A nanobody against a VapC family toxin

The target was a type II toxin-antitoxin system VapC family toxin from Oscillospiraceae, possibly a single domain of it: MKKVVFDTNVILNAAMGRDGSEMAQQLIQSVVDGEIAGTVTANSITDIHYIVKKRAGDEKARMVVYNVLALFDIAPVDGDACSMALNTDMSDYEDAVLAVCAAREGADYIATNDEGLIKAKGSPVTALRPGDVMKAIVDR

The starting nanobody, numbered sequentially rather than by an antibody scheme: QVQLVESGGGLVQAGGSLRLSCAASGSLVSNSIRGWYRQAPGKQRELVAAITYGGSTKYADSVKGRFTLSRDNAKNTVYLQMNSLKPEDTAVYYCNVETILQYWGQGTQVTVSS

Co-folded model of the target and the binder:
Amino acid sequence: MKKVVFDTNVILNAAMGRDGSEMAQQLIQSVVDGEIAGTVTANSITDIHYIVKKRAGDEKARMVVYNVLALFDIAPVDGDACSMALNTDMSDYEDAVLAVCAAREGADYIATNDEGLIKAKGSPVTALRPGDVMKAIVDR
Amino acid sequence: QVQLVESGGGLVQAGGSLRLSCAASGSLVSNSIRGWYRQAPGKQRELVAAITYGGSTKYADSVKGRFTLSRDNAKNTVYLQMNSLKPEDTAVYYCNVETILQYWGQGTQVTVSS
Repeated sequence: MKKVVFDTNVILNAAMGRDGSEMAQQLIQSVVDGEIAGTVTANSITDIHYIVKKRAGDEKARMVVYNVLALFDIAPVDGDACSMALNTDMSDYEDAVLAVCAAREGADYIATNDEGLIKAKGSPVTALRPGDVMKAIVDR
Repeated sequence: QVQLVESGGGLVQAGGSLRLSCAASGSLVSNSIRGWYRQAPGKQRELVAAITYGGSTKYADSVKGRFTLSRDNAKNTVYLQMNSLKPEDTAVYYCNVETILQYWGQGTQVTVSS
């Protein structure tokens, strides 16, 4: 079973129903169907709650967070992850923390819409757009 | 995956009542927003009623006071009680479950004759 770490923006794209979210939704559906193992980092949970609450209110935010916690594995973000992130060649520290956490979880891919992360040098885990993750899973 | 089973549609005279049921199964249904949408021929799908996990409800203005949405969390089922039905309520009614994603039933026809 392939393991995919989801960047915050992929979850938000799907949850908010934004234009161009079809691939994010299909990839999340693969987690729902048990075809892949989905993971989010612990700090993504607080970001998701904050953003969804701001855009759609407290009840929607709680519902989304509850379902993410029930559906996805949660990768810890601890002091060791923060220290390891400083040792990458990645220029964006937040992306480096995500990538280090993904590596510790044994993730095959990071799913993200962030071009900076997709093109980042020194990432220990390949980052791809949701549609490209879907292709990579099928081809394997 | 989430599966939805709708029932309770049919033909009814104006002024009559129907109760729609939507039983849900699969992951995440207990912590969801549940609702009913409808689509008449040539019209866009519109929200009829929704109920949050916490029990807050919303209704379209056109059905307010006539329709009541309730949920039975033990059975993962929502009910739409439709009273004082009008020919304008004629449509295919779709149940909806919203978690991270949205899931739709296949639809049940409600026809209100004058």

All structures and outcomes here are computed predictions, and none has been checked by experiment.

With S32A+T99D, predicted binding came out far weaker than for the starting design, which remained the baseline. Binder S32 in CDR1 had only grazed target M63, and binder T99 in CDR3 had lain lightly against target M63, V64 and N67. The variant had no reliable docked position. Placing a carboxylate beside a largely nonpolar patch may have been costly, but the two mutations could not be separated.

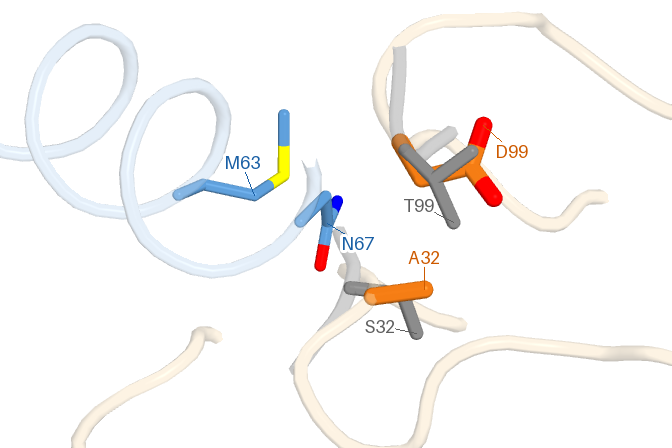
S32A+T99D near target M63 and N67, with old side chains in gray, new ones in orange and target residues in blue. Throughout, dashed lines are the polar contacts of just the one model drawn; a bond that most other predictions lack is treated as absent in the text.

The E98D variant looked like a much worse binder than the baseline in the model and was dropped. Binder E98 in CDR3 had formed a salt bridge with target K60 and rested against target M63. Aspartate keeps the charge but is one methylene shorter, and in this sequence it gave no dependable complex, so what became of the salt bridge could not be seen.

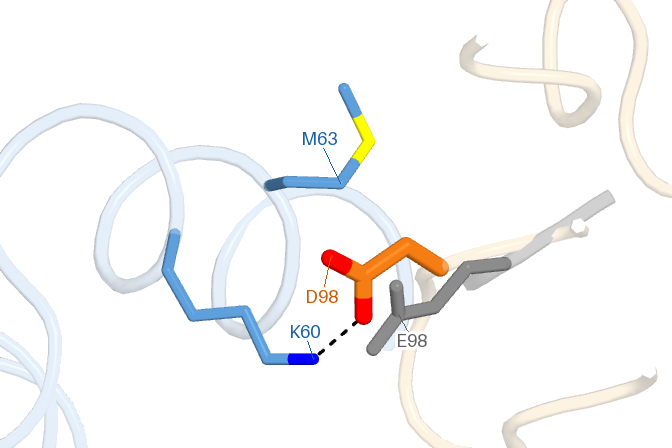
E98D beside target K60 and M63.

With S27R+L101F installed, the nanobody was predicted to be a superior binder, and it became the baseline. In CDR1, S27 had hardly reached target V32, whereas the long arginine side chain lay against target V32 and L71. In CDR3, L101 had contacted target Q25, I28 and Q29, and phenylalanine kept Q25 and I28 while exchanging Q29 for A14. Both larger residues plausibly covered more nonpolar helix surface, though either could have supplied the gain.

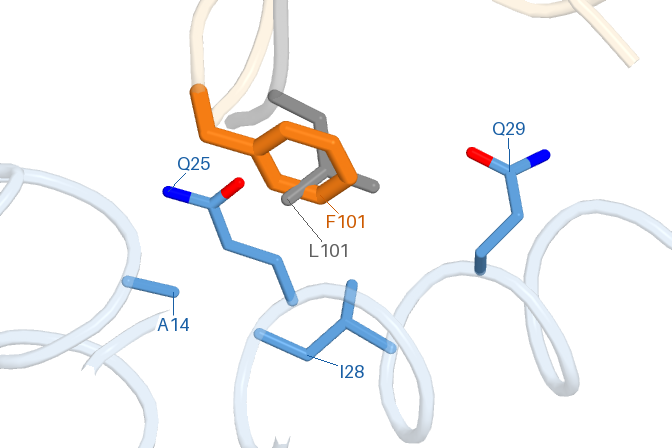
L101F among target A14, Q25, I28 and Q29.

When L28I+I33P was applied, modelled binding weakened sharply, and the baseline stood. Binder L28 in CDR1 had leaned on target N67 and L71, but isoleucine found no lasting contact. Binder I33 had touched target K60 and M63, and proline kept only M63. Binder N31 also lost its backbone hydrogen bond to target N67, although binder V29 picked up target Y66 and binder I100 picked up target A15. Proline restricts the backbone and lacks an amide hydrogen, so it may have distorted CDR1, but it was not tested alone.

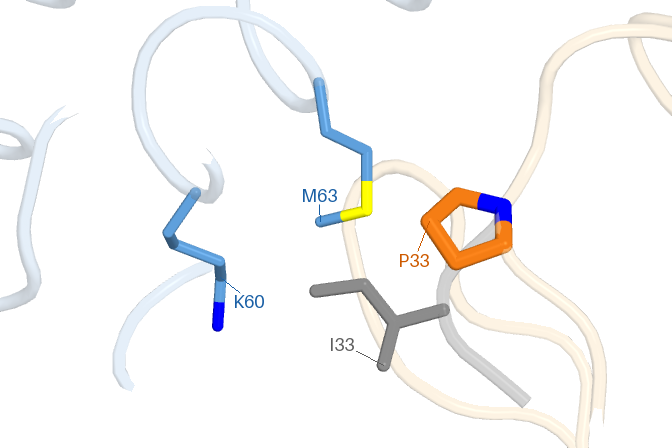
I33P next to target K60 and M63.

The V29L variant was a keeper, predicted to bind better than the baseline. Binder V29 in CDR1 had made no consistent contact, while leucine settled against target N67 and L71. Its extra carbon probably gave it the reach to meet this helix, where the target's leucine offered a matching hydrophobic surface.

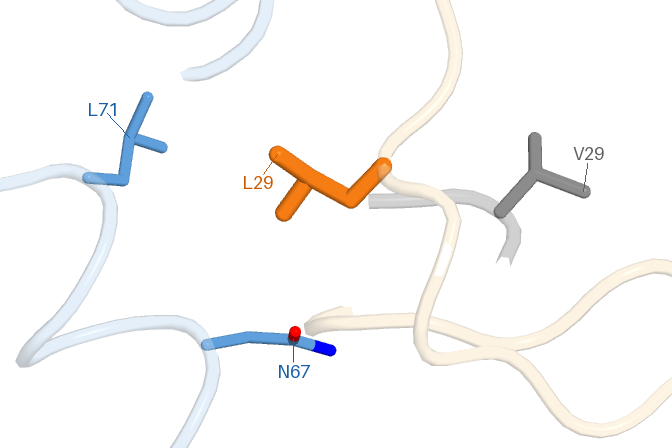
V29L against target N67 and L71.

Once Y53S+E98D was in the sequence, predicted affinity was higher, and both mutations joined the baseline. Binder position 53 in CDR2 had no stable contact as either tyrosine or serine. D98 kept the salt bridge to target K60 and the contact with target M63, and neighboring binder T99 gained a backbone hydrogen bond to target N67. E98D alone had fared very badly in the starting design, so its effect seemed to depend on Y53S or on the mutations adopted since. The contacts did not reveal which.

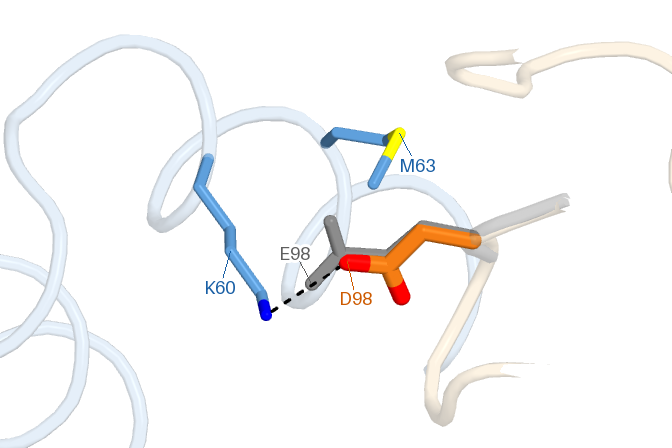
E98D with target K60 and M63.

With S30R, computed binding came out about equal to the baseline, and serine was retained. Neither residue at this CDR1 position held a contact with the target. The added length and positive charge apparently had no partner to act on.

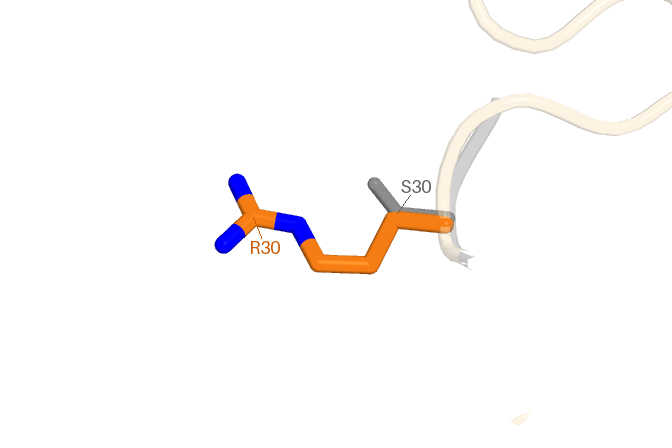
S30R, with no target residue close enough to be drawn.

The N31Q+D98G variant looked like a far worse binder in the prediction and was set aside. Binder N31 in CDR1 had sat against target Y66 and made a backbone hydrogen bond with target N67, while binder D98 had paired with target K60 and touched M63. No trustworthy complex emerged. Glycine removed the charge needed for the salt bridge and glutamine pushed the amide farther out, and either change could have been responsible.

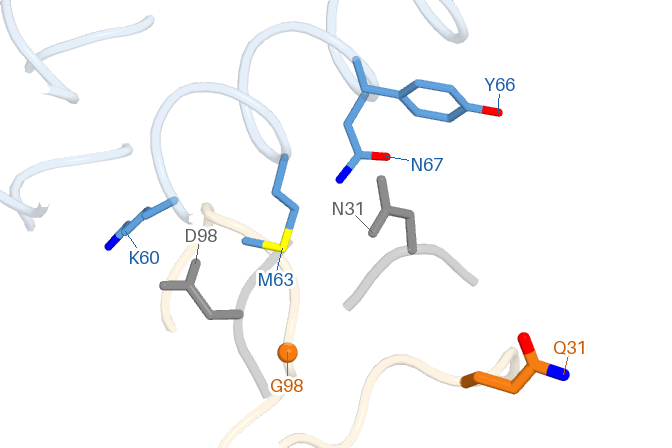
N31Q+D98G laid onto the earlier design's pose, with target K60, M63, Y66 and N67.

With L29A+Y103A installed, the nanobody was predicted to be a greatly inferior binder, and neither mutation was kept. Binder L29 had been resting on target N67, and binder Y103 in CDR3 had both hydrogen bonded to and lain against target Q29. The variant could not be placed with confidence. Alanine was presumably too short for either role, though the share of each loss was unknown.

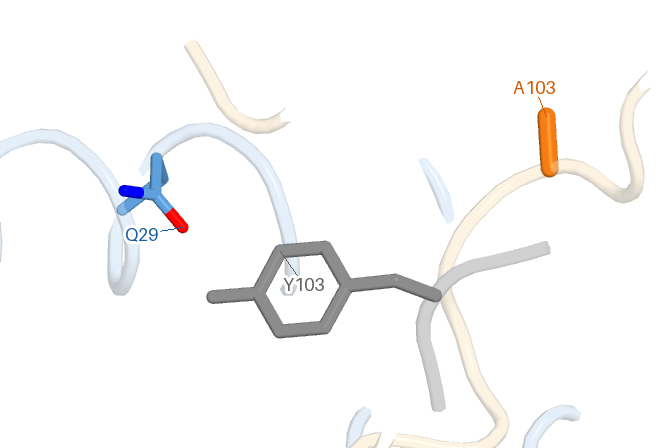
Y103A laid onto the earlier design's pose, beside target Q29.

When L29P+T99V was applied, predicted binding weakened greatly, leaving the baseline in place. Proline moved binder position 29 from target N67 to A70 and L71. Binder V99 kept the backbone hydrogen bond to target N67 and added packing there. Elsewhere, binder Q1 and D98 gained backbone hydrogen bonds to target D33 and N67, respectively, and binder I100 traded target N67 for F72. However, binder R27 and N31 lost their backbone hydrogen bonds to target Q29 and N67. The pattern suggested a shifted interface whose new contacts did not make up for the old, with neither mutation singled out.

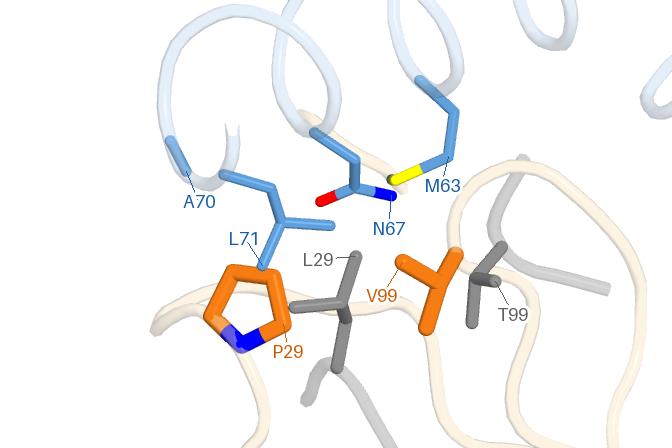
L29P+T99V near target M63, N67, A70 and L71.

The Y103F variant was one to drop, with binding predicted to be far worse. Binder Y103 had offered target Q29 both a ring to lie against and a hydrogen bond. Phenylalanine removed only the hydroxyl, yet no convincing binding position remained. This pointed to the polar interaction with the target's glutamine as an important part of the tyrosine's contribution.

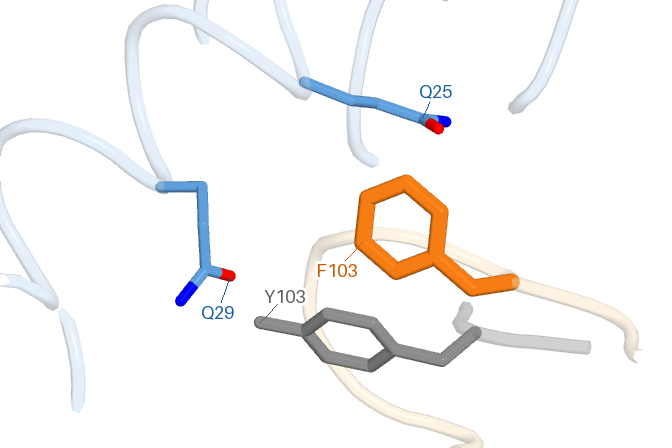
Y103F laid onto the earlier design's pose, near target Q25 and Q29.

Once F101Y was in the sequence, predicted affinity was much lower, so phenylalanine stayed. Binder Y101 kept target Q25 and I28 and formed hydrogen bonds to the Q25 backbone and to Q29, but it lost A14. Binder Y103 stopped packing against target Q29, and binder R27 gave up its backbone hydrogen bond to that residue for packing and a hydrogen bond at target V32. Binder S53 gained a backbone hydrogen bond to target E59. The hydroxyl may have drawn the ring away from its nonpolar seat and disturbed the arrangement around Q29.

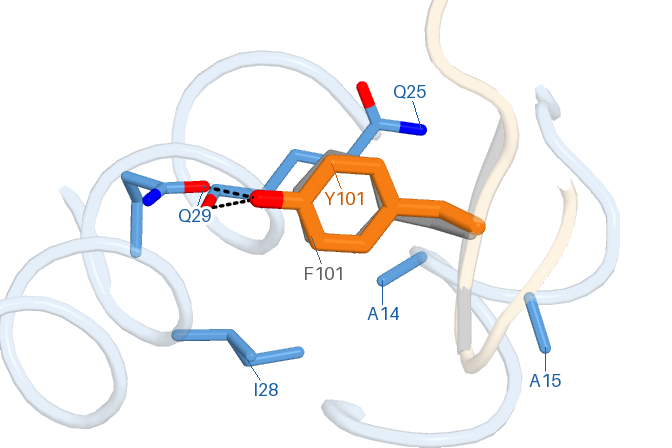
F101Y among target A14, A15, Q25, I28 and Q29.

With I100F, modelled binding came out far weaker than for the baseline, and the mutation was discarded. Binder I100 in CDR3 had fitted between target I28, N67 and V68, spanning two helices. Phenylalanine yielded no reliable complex. Although it is also hydrophobic, its broad, rigid ring was probably the wrong size or shape for that space.

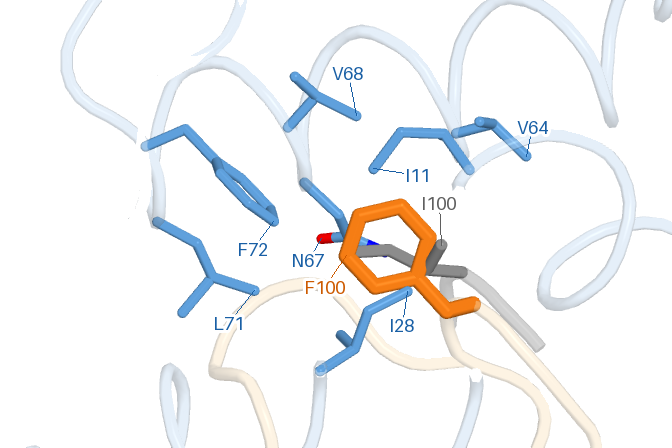
I100F surrounded by target I11, I28, V64, N67, V68, L71 and F72.

The T99S+Y103W variant looked like a much worse binder in the model and was not carried forward. Binder T99 had made a backbone hydrogen bond with target N67, and binder Y103 had engaged target Q29. The variant's placement was uncertain. Tryptophan is bulkier and lacks the hydroxyl that Y103F had suggested was needed, but serine's loss of branching might also have loosened CDR3.

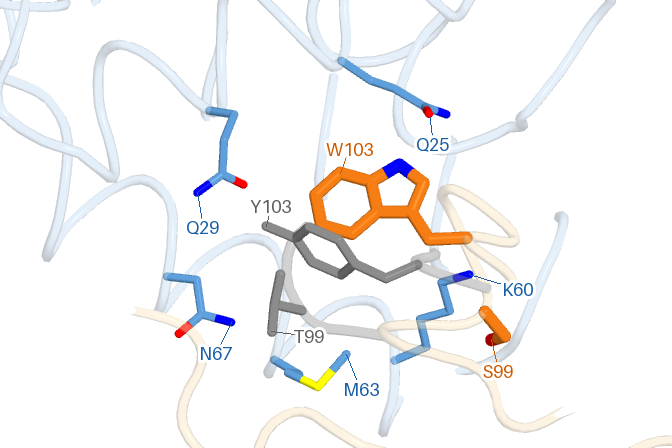
T99S+Y103W laid onto the earlier design's pose, with target Q25, Q29, K60, M63 and N67.

With T99Y installed, the nanobody was predicted to be a far inferior binder, and threonine was kept. The baseline's hydrogen bond from this position to target N67 involved the backbone, yet the side chain evidently mattered, since tyrosine left no credible complex. A large ring may have crowded the target helix or reshaped the loop. Every variant that replaced T99 had done badly, though only this one isolated the position.

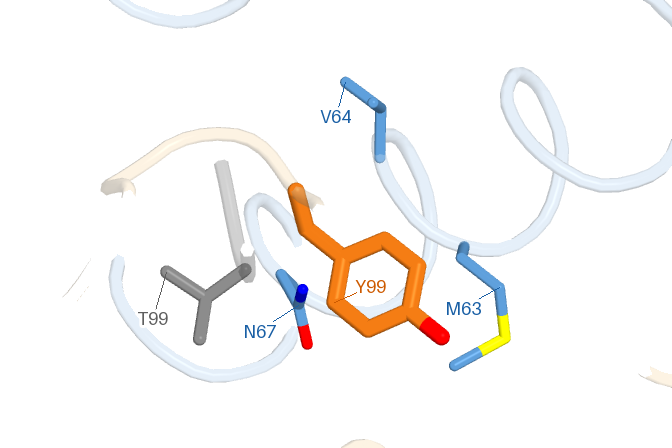
T99Y beside target M63, V64 and N67.

When L28I was applied, predicted binding strengthened, and the variant became the baseline. By this stage binder L28 had no regular target contact, and isoleucine made none either. Next door, however, binder R27 gained packing against target V32 and a hydrogen bond to its backbone. The beta-branched isoleucine may have helped indirectly by adjusting CDR1. Its earlier failure had come alongside I33P, and at a time when L28 still touched the target.

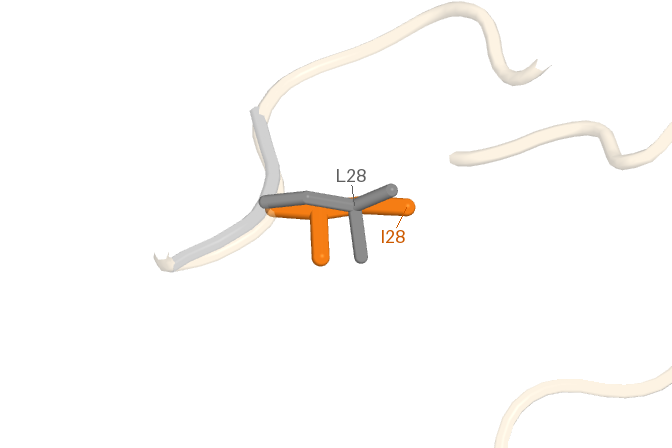
L28I, with no target residue near enough to be shown.

The R27S+F101L variant was dropped, being predicted to bind far worse than the baseline. It restored two starting residues. Binder S27 kept the backbone hydrogen bond to target Q29 but lost arginine's hold on target V32, and binder L101 touched target Q29 in place of A14. Binder T99 also lost its backbone hydrogen bond to target N67, and binder Y103 its packing on target Q29. This supported the value of R27 and F101 as a pair, again without separating them.

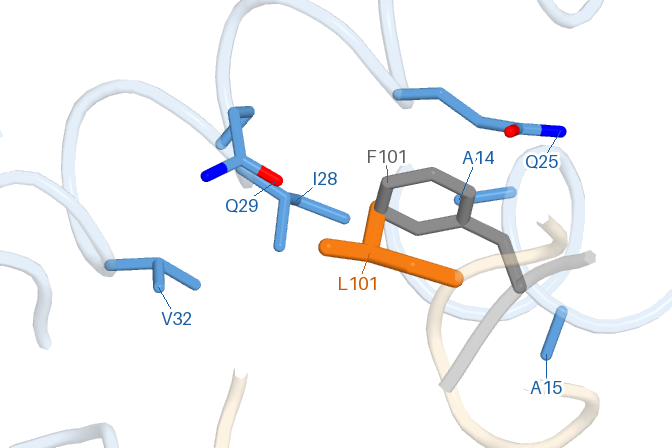
F101L among target A14, A15, Q25, I28, Q29 and V32.

Once I100G was in the sequence, computed affinity was much lower, and the baseline was unchanged. Isoleucine's packing with target I28, N67 and V68 gave way to glancing contacts with target A14, A15, K60, M63 and V64. Binder F101 gained target I11 but lost Q25, and binder D98 came away from target M63. Glycine probably left the hydrophobic space empty and let CDR3 slip. Together with I100F, this suggested that the site needed filling by a side chain of moderate size.

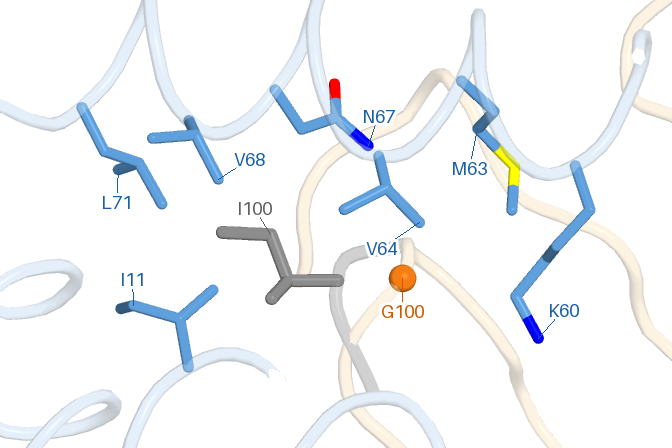
I100G near target I11, K60, M63, V64, N67, V68 and L71.

The best design overall carried S27R+L28I+V29L+Y53S+E98D+L101F. It had a confidently modelled interface and was predicted to bind far better than the start.

Its sequence was: QVQLVESGGGLVQAGGSLRLSCAASGRILSNSIRGWYRQAPGKQRELVAAITSGGSTKYADSVKGRFTLSRDNAKNTVYLQMNSLKPEDTAVYYCNVDTIFQYWGQGTQVTVSS

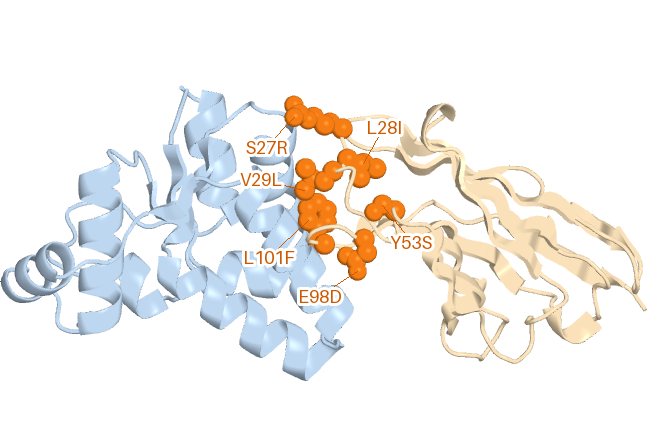
The whole final complex, with the target in pale blue, the binder in pale orange and side chains that differ from the start as orange spheres.

The predictions favored a binder that set CDR3 against the target's helices with closely fitted hydrophobic side chains: isoleucine at binder position 100 for target I28, N67 and V68, and phenylalanine at 101 for target A14, Q25 and I28. Around these, they favored a tyrosine with its hydroxyl at binder 103 for target Q29, threonine at 99 beside target N67, and an acid at 98 for target K60, with aspartate succeeding only in a later background.

In CDR1, the favored residues were arginine at 27 reaching target V32, leucine at 29 against target N67 and L71, and isoleucine at 28 as apparent indirect support. Binder N31 stayed on target Y66 and N67, and binder I33 on target M63. The predictions disfavored an aromatic ring at binder 99 or 100, glycine at 100, adding a hydroxyl at 101 and removing one at 103. Prolines in CDR1 also fared poorly, though only in paired mutations, and new hydrogen bonds did not rescue variants that displaced established contacts.